Client: The target is the FAD assembly factor SdhE from Alcanivoracaceae: MSLADLKRRYRWQCRRGASEVEVVLYGYLDHHFEQDSEANRALFPKLLECADVDMLEWFTARSEPQDLELRAYVRHILGLVSTPS

The starting nanobody, numbered sequentially along its chain, is: QVQLVESGGGSVQAGGSLRLSCVASGDISGSRIMGWFRQAPGKEREGVAALTRLFGNTYYADSVKGRFTVSLDNAKNTVYLQMNSLKPEDTALYYCAAGAGIIEEFLKNGPADYWGQGTQVTVSA

Backbone model:
Amino acid sequence: MSLADLKRRYRWQCRRGASEVEVVLYGYLDHHFEQDSEANRALFPKLLECADVDMLEWFTARSEPQDLELRAYVRHILGLVSTPS
Amino acid sequence: QVQLVESGGGSVQAGGSLRLSCVASGDISGSRIMGWFRQAPGKEREGVAALTRLFGNTYYADSVKGRFTVSLDNAKNTVYLQMNSLKPEDTALYYCAAGAGIIEEFLKNGPADYWGQGTQVTVSA
């Protein structure tokens, strides 16, 4: 499956019930996903399976993932999307 | 190389106001939280106020709630601390800090990646 095909598939899955979650997911997917490492891109579907309430807390700095690999990935994503272009 | 440079400290009478500024230079892309700490002579450093860079979520120490306001000018990479209704107890060296993680834990334990040199605030009775 091409990166373009994956990106289209994942973009559909970024439609969530919380706007803060969508801002982060769309921001990363649309502007950073293709340029990221293969290892990081492979974590995106794992992130998409997380609950919206958990992601909302992570993306607003109220908690972090317990899984260390996911925690590092969330910190990475937030660093990318928090930087003004 | 990241540098945080504070300014705006000084002497003021109780009830007065000061605005501190902290300009960040270098690559702070890994720092999602910016905030202020203070240390009075003979006391441990304590967290004062912080905010997240992306959504502007704020967190304040109980001792300053309602009197201090933290804000960010993201275009200038500058965080501010507006200090109103100052008390002698607010006298301290104020540090700017930047880090990641959980905003409450950032202020409580201070796991910051970068620290400024500090600016002195002195509040006289």

Consultant: All structures and binding effects discussed here are computed, not measured.

Client: The first candidate is I102L, in the binder's CDR3. How does it fare?

Consultant: It is a far poorer predicted binder. I102 rests against the target's loop residues R62, S63 and E64, while the leucine version cannot be placed on the target with confidence. Both side chains are hydrophobic and equal in size, so the position of the branch may matter. The starting design remains the parent sequence.

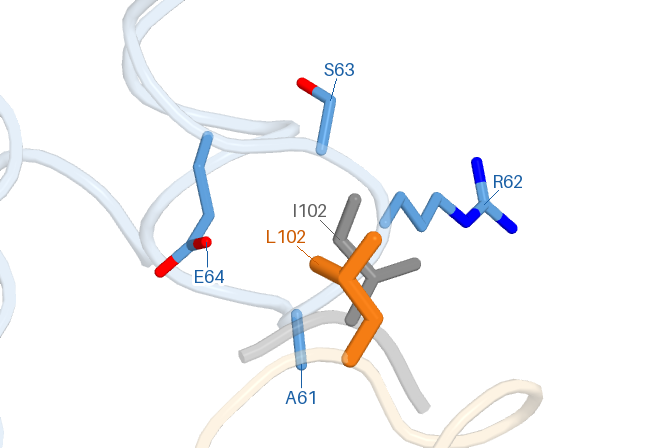
I102L beside target residues A61, R62, S63 and E64, with the old side chain gray, the new one orange and the target's residues blue. Throughout, dashed lines are the polar contacts of just the one model drawn; only those that persist from model to model count as bonds in the text.

Client: What about L54F, in CDR2?

Consultant: It is predicted to bind more weakly. L54 lies against the target's helical residues V81 and S82, and with phenylalanine no reliable pose emerges. A rigid ring may fit that surface less readily, so leucine stays.

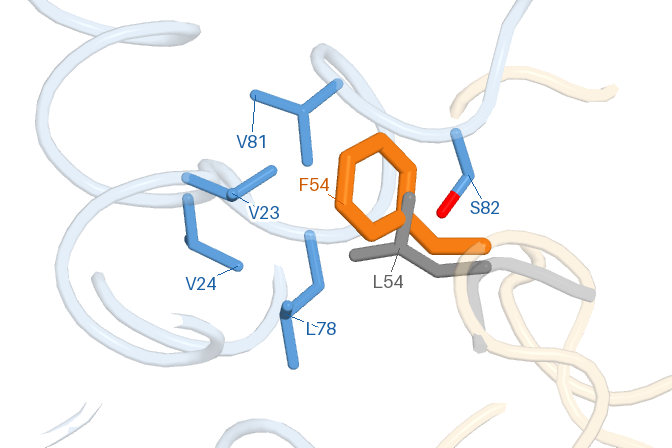
L54F with target residues V23, V24, L78, V81 and S82.

Client: And I33W, in CDR1?

Consultant: The modelled interface deteriorates sharply. I33 only grazes the target's A61, and tryptophan leaves the binding arrangement uncertain. The large ring system might crowd the target or disturb the binder's own loops. The swap is dropped.

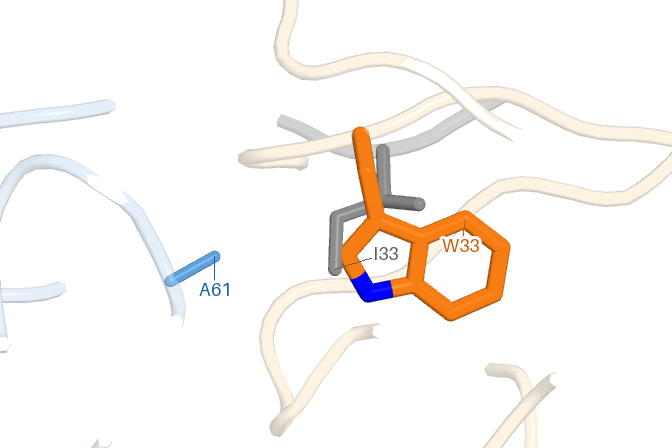
I33W with target residue A61.

Client: How does N109T do, in CDR3?

Consultant: The score is essentially unchanged. Neither asparagine nor threonine makes a consistent contact with the target, so trading one polar side chain for another probably matters little here. The parent sequence keeps N109.

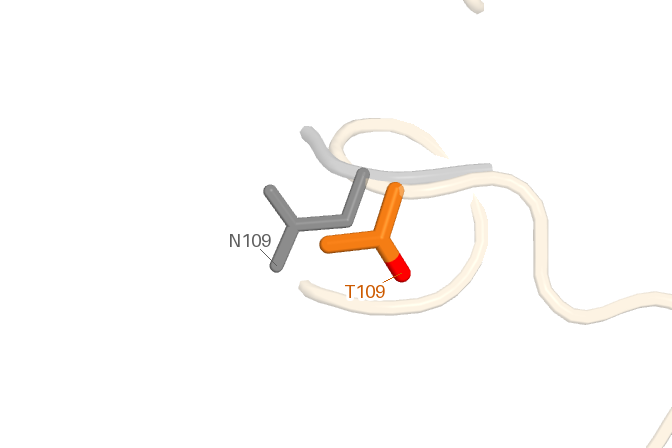
N109T, with no target residue close enough to be drawn.

Client: What does G101Y do, also in CDR3?

Consultant: It gives a better predicted binder. Glycine merely brushes the target's A61, E64 and R75, whereas tyrosine settles against E64 and R75. An uncharged ring can lie along both an acidic and a basic side chain, which may explain the gain. This candidate becomes the parent sequence.

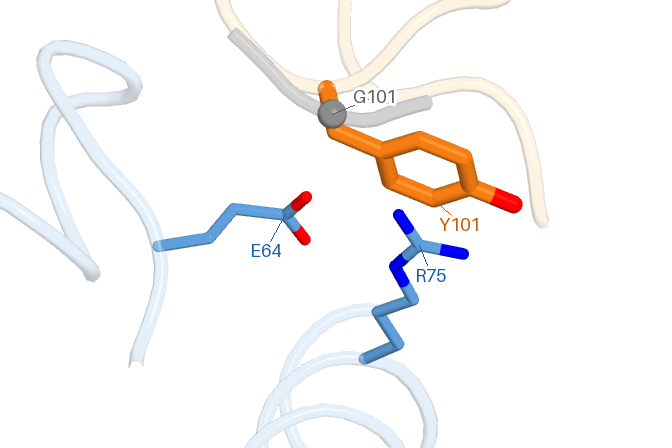
G101Y with target residues E64 and R75.

Client: What happens with T52R, in CDR2?

Consultant: It is predicted to bind much more weakly. T52 makes only glancing contact with the target's T60 and A61, and the arginine version has no dependable pose. There may be too little room for a long, charged side chain. Threonine stays.

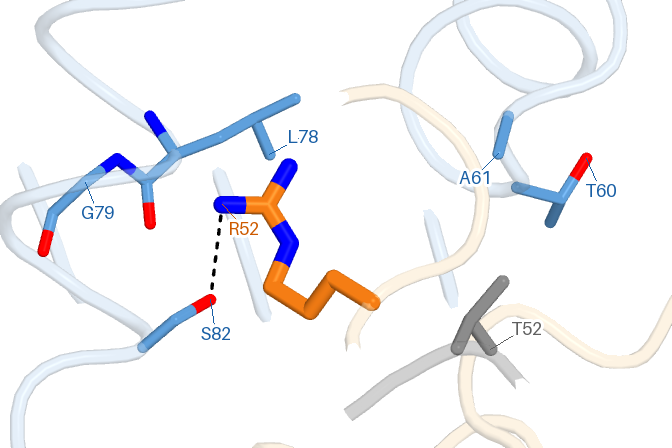
T52R with target residues T60, A61, L78, G79 and S82.

Client: And I102L on this parent sequence, with Y101 next door?

Consultant: It is inferior by the score. Isoleucine here contacts the target's S63 and E64, while leucine reaches A61 and R62 as well. The wider contact does not explain the loss, but leucine has now fallen short in both backgrounds, which suggests a preference for isoleucine's shape. I102 is retained.

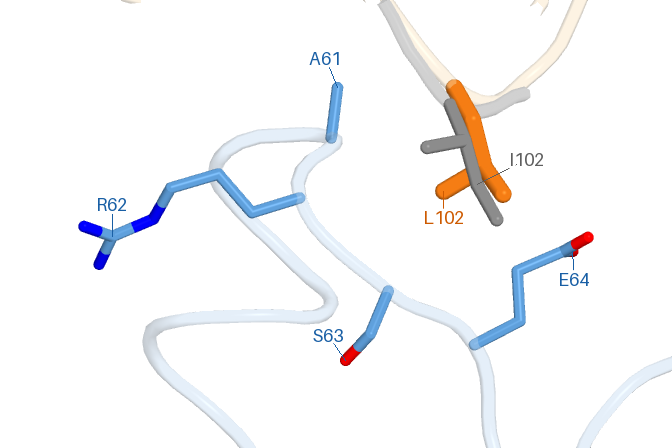
I102L with target residues A61, R62, S63 and E64.

Client: How about Y101D?

Consultant: The modelled interface deteriorates. Like tyrosine, aspartate lies against the target's E64 and R75, and it adds a salt bridge to R75. It also brings a negative charge close to E64. That repulsion, together with the loss of the ring, may outweigh the bridge. The parent sequence keeps Y101.

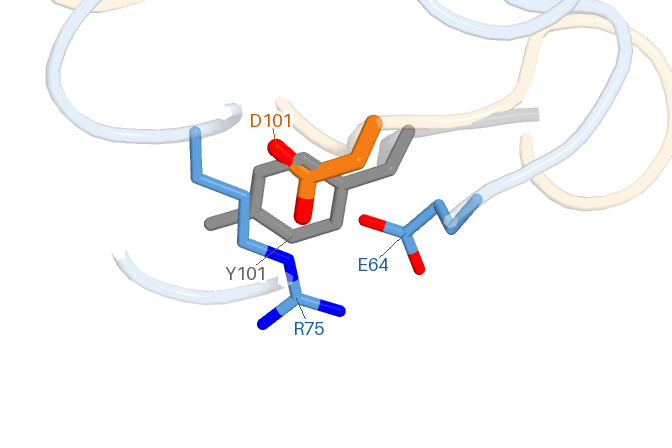
Y101D with target residues E64 and R75.

Client: What comes of R32Y, in CDR1?

Consultant: This candidate is predicted to bind more tightly. In the parent sequence, R32 leans on the target's L78, while tyrosine covers both L78 and R75. The ring plausibly suits leucine and the hydrocarbon stretch of arginine, and the swap removes a positive charge near R75.

Elsewhere, the binder's R53 gains contact with the target's S82 and its I103 with A61, while its F55 loses contact with F59. The new parent sequence carries Y32 and Y101.

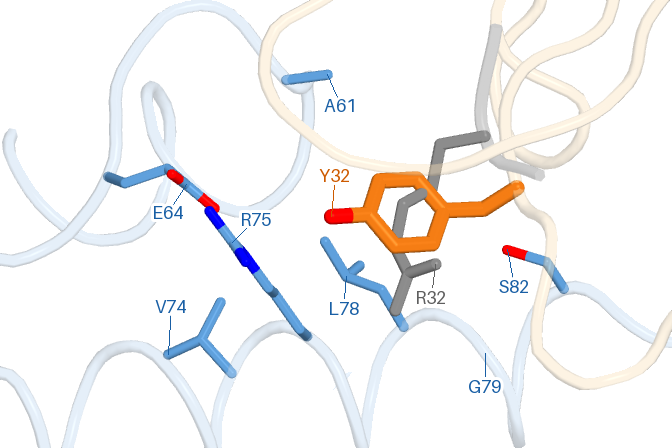
R32Y with target residues A61, E64, V74, R75, L78, G79 and S82.

Client: What is the effect of I102P?

Consultant: It makes a poorer predicted binder. Isoleucine spans the target's R62, S63 and E64, but proline keeps only S63 and E64. The binder's I103 also stops nestling against A61, and its E105 ends up near the similarly charged E64 of the target. Proline restricts the backbone and may reshape this part of CDR3. It is not adopted.

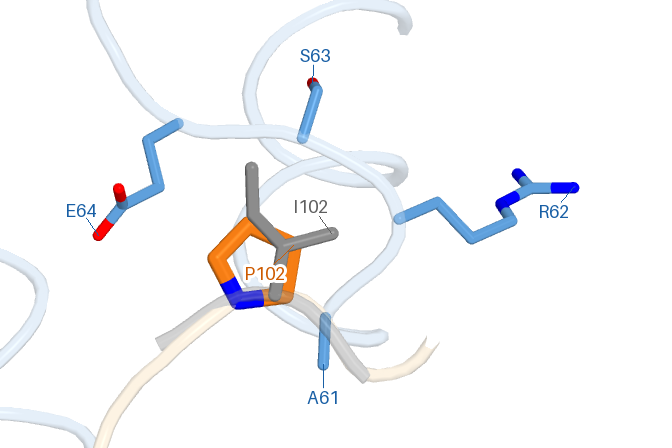
I102P with target residues A61, R62, S63 and E64.

Client: And F55S, in CDR2?

Consultant: It is far inferior by the score. F55 covers E20, V23 and V24 on a target helix, and with serine the complex cannot be modelled confidently. A small polar side chain would leave the valines exposed, so the ring looks like a hydrophobic anchor. Phenylalanine stays.

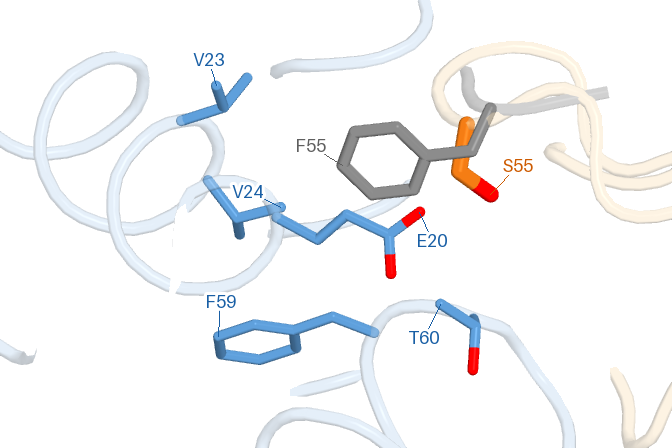
F55S with target residues E20, V23, V24, F59 and T60.

Client: How does R53K compare, in the same loop?

Consultant: Predicted binding is about the same. R53 rests against the target's S82 and hydrogen-bonds to its backbone, while lysine hardly reaches that residue. The bond seems to contribute little, although both side chains are positive, so the role of charge is untested. The parent sequence keeps arginine.

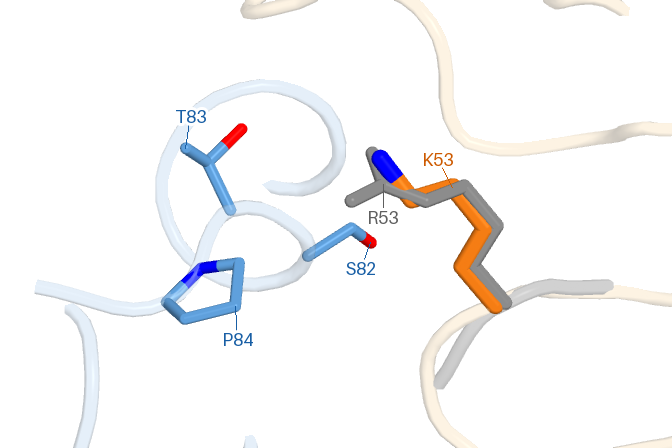
R53K with target residues S82, T83 and P84.

Client: What about Y101R?

Consultant: It is predicted to bind more weakly. Tyrosine now lies against the target's R75, and arginine keeps that contact but puts two positive charges together. Repulsion is a likely cause. With the target's E64 also nearby, either charge at this position may meet its like. The swap is set aside.

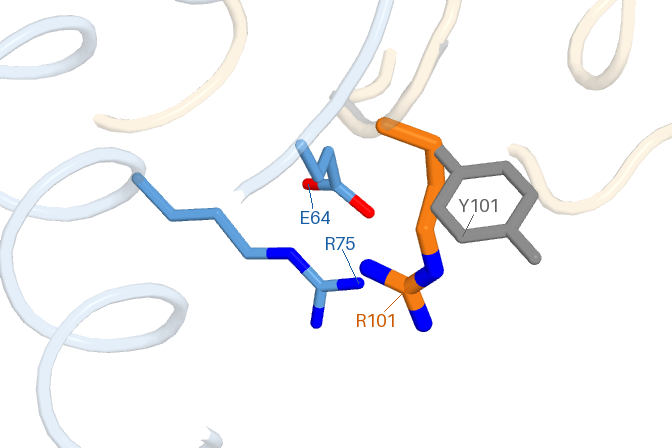
Y101R with target residues E64 and R75.

Client: And Y101G, which restores the starting residue?

Consultant: The modelled interface improves. Tyrosine's contact with the target's R75 gives way to glycine's faint touches on A61, E64 and R75, so these contacts do not account for the gain.

The background has changed, though. Y101 helped alongside R32, whereas the binder now has Y32, which also lies against R75. The two rings may compete for that area, or glycine may let CDR3 settle more comfortably. This becomes the parent sequence, with Y32 and G101.

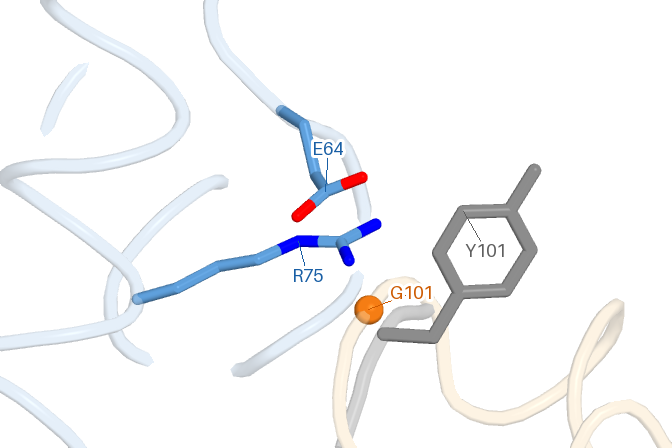
Y101G with target residues E64 and R75.

Client: What does A100S do, in CDR3?

Consultant: It is neither a better nor a poorer predicted binder. Alanine and serine both just skim the target's R75, and the added hydroxyl shows no new interaction with the target. Alanine is kept.

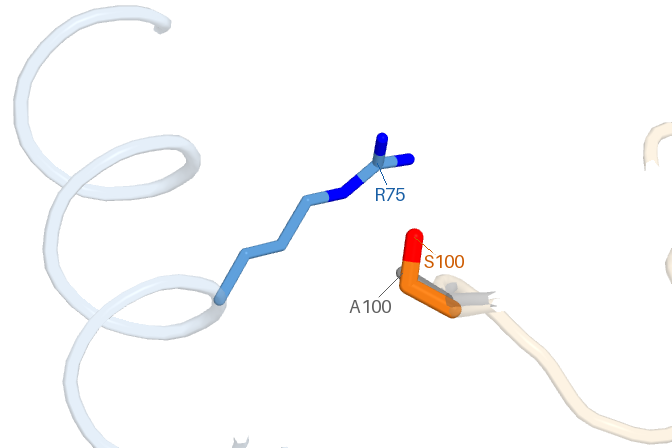
A100S with target residue R75.

Client: How does I28T fare, in CDR1?

Consultant: The score hardly moves. I28 has no regular contact with the target, while threonine lightly touches T83 and P84. Meanwhile, the binder's L54 loses its contact with the target's S82. These shifts may be minor or may cancel out, and the swap is not carried forward.

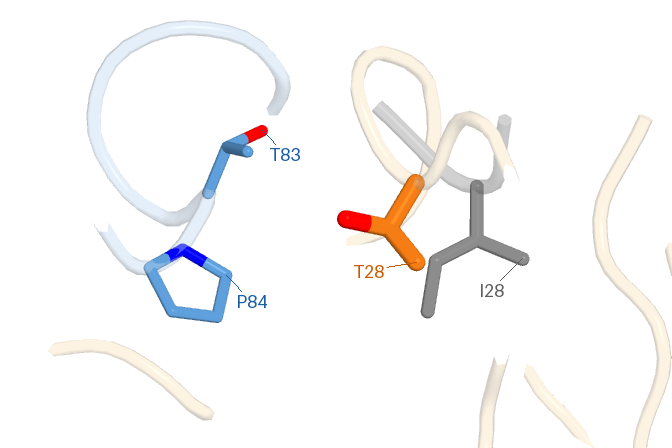
I28T with target residues T83 and P84.

Client: And G110Q, in CDR3?

Consultant: The modelled interface is about as good as before. Glycine makes no lasting contact with the target, and the longer glutamine only brushes R75. The position appears peripheral enough to accept a polar side chain without benefiting from it. G110 stays.

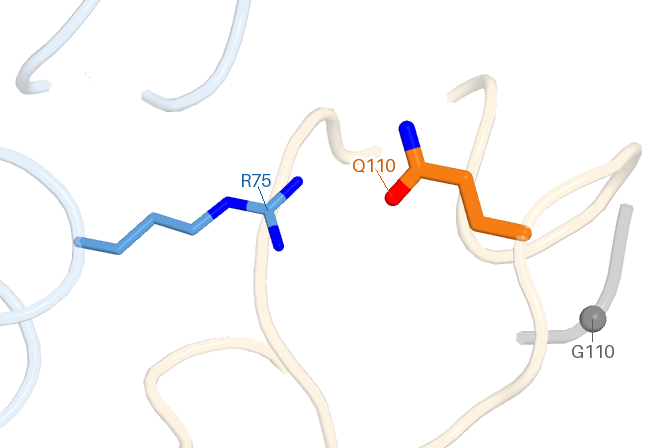
G110Q with target residue R75, the old binder laid onto the new pose.

Client: What happens with G101N?

Consultant: It is a poorer predicted binder. Asparagine grazes the same target residues as glycine, A61, E64 and R75, so the contacts offer no explanation. Since even this neutral side chain does worse, glycine's small size or backbone freedom may be useful when Y32 is present. Glycine is retained.

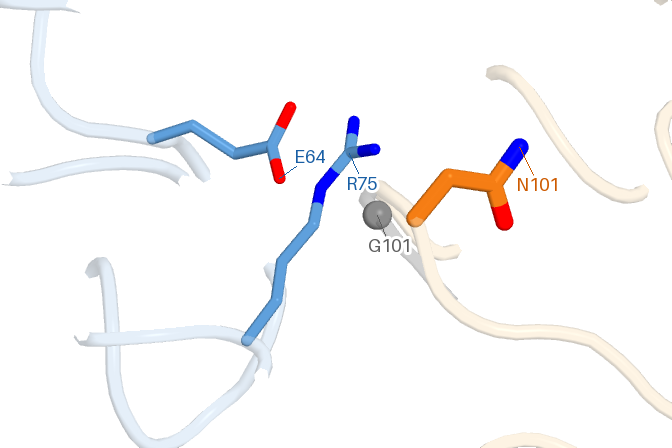
G101N with target residues E64 and R75.

Client: How about Y32E?

Consultant: It is predicted to bind more weakly. Tyrosine's contacts with the target's R75 and L78 are replaced by a hydrogen bond to S82, with no salt bridge to R75. Elsewhere, the binder's S29, I33 and F55 gain contact with the target's G79, A61 and F59, respectively, but these gains evidently do not compensate.

Tyrosine has outdone both a positive and a negative residue here, which suggests that the surface suits an uncharged ring. Y32 stays.

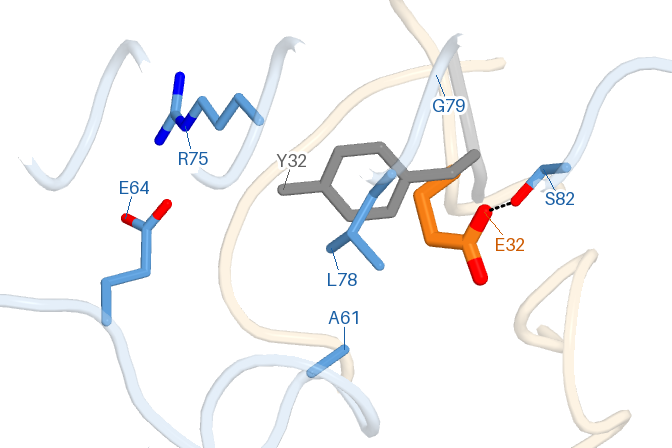
Y32E with target residues A61, E64, R75, L78, G79 and S82.

Client: Which design comes out best overall?

Consultant: The parent sequence that emerges from Y101G: QVQLVESGGGSVQAGGSLRLSCVASGDISGSYIMGWFRQAPGKEREGVAALTRLFGNTYYADSVKGRFTVSLDNAKNTVYLQMNSLKPEDTALYYCAAGAGIIEEFLKNGPADYWGQGTQVTVSA

It is a far better predicted binder than the starting design, and its interface is modelled with confidence. Because position 101 returns to glycine, R32Y is the only net swap, and the overall gain can be credited to it.

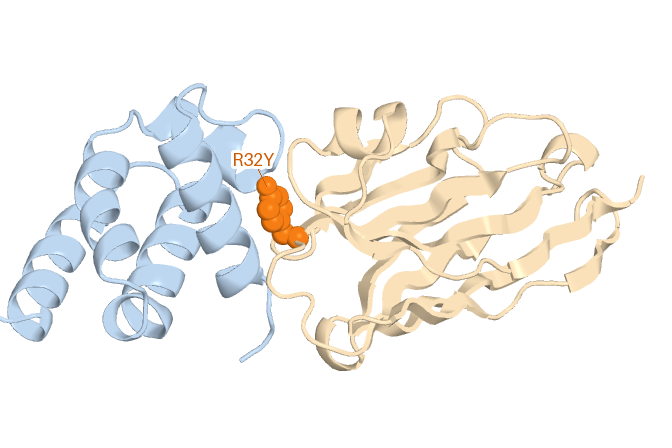
The whole final complex, with the target pale blue, the binder pale orange and the side chain that differs from the start as orange spheres.

Client: So what does this target want from a binder?

Consultant: The predictions favor uncharged, well-fitting side chains across its helices and the adjoining loop. On the helices, that means tyrosine at binder position 32 against the target's R75 and L78, leucine at 54 against V81 and S82, and phenylalanine at 55 over E20, V23 and V24.

At the loop, they favor isoleucine at 102 along the target's R62, S63 and E64, with the binder's I103 forming a backbone-to-backbone hydrogen bond to A61. Beside these, glycine is preferred at 101 once Y32 is in place.

The binder's R53 meets the target's S82, though lysine serves about equally well. Its framework residue N74 meets P84, but no candidate tests that contact. Binder positions 28, 100, 109 and 110 tolerate the swaps tried without gaining from them.

The predictions argue against charge at 32 or 101, the bulkier replacements tried at 33, 52 and 54, a small polar residue at 55, and leucine or proline at 102. They also caution against counting on an extra salt bridge or hydrogen bond, or assuming that a helpful swap stays helpful after a neighbor changes.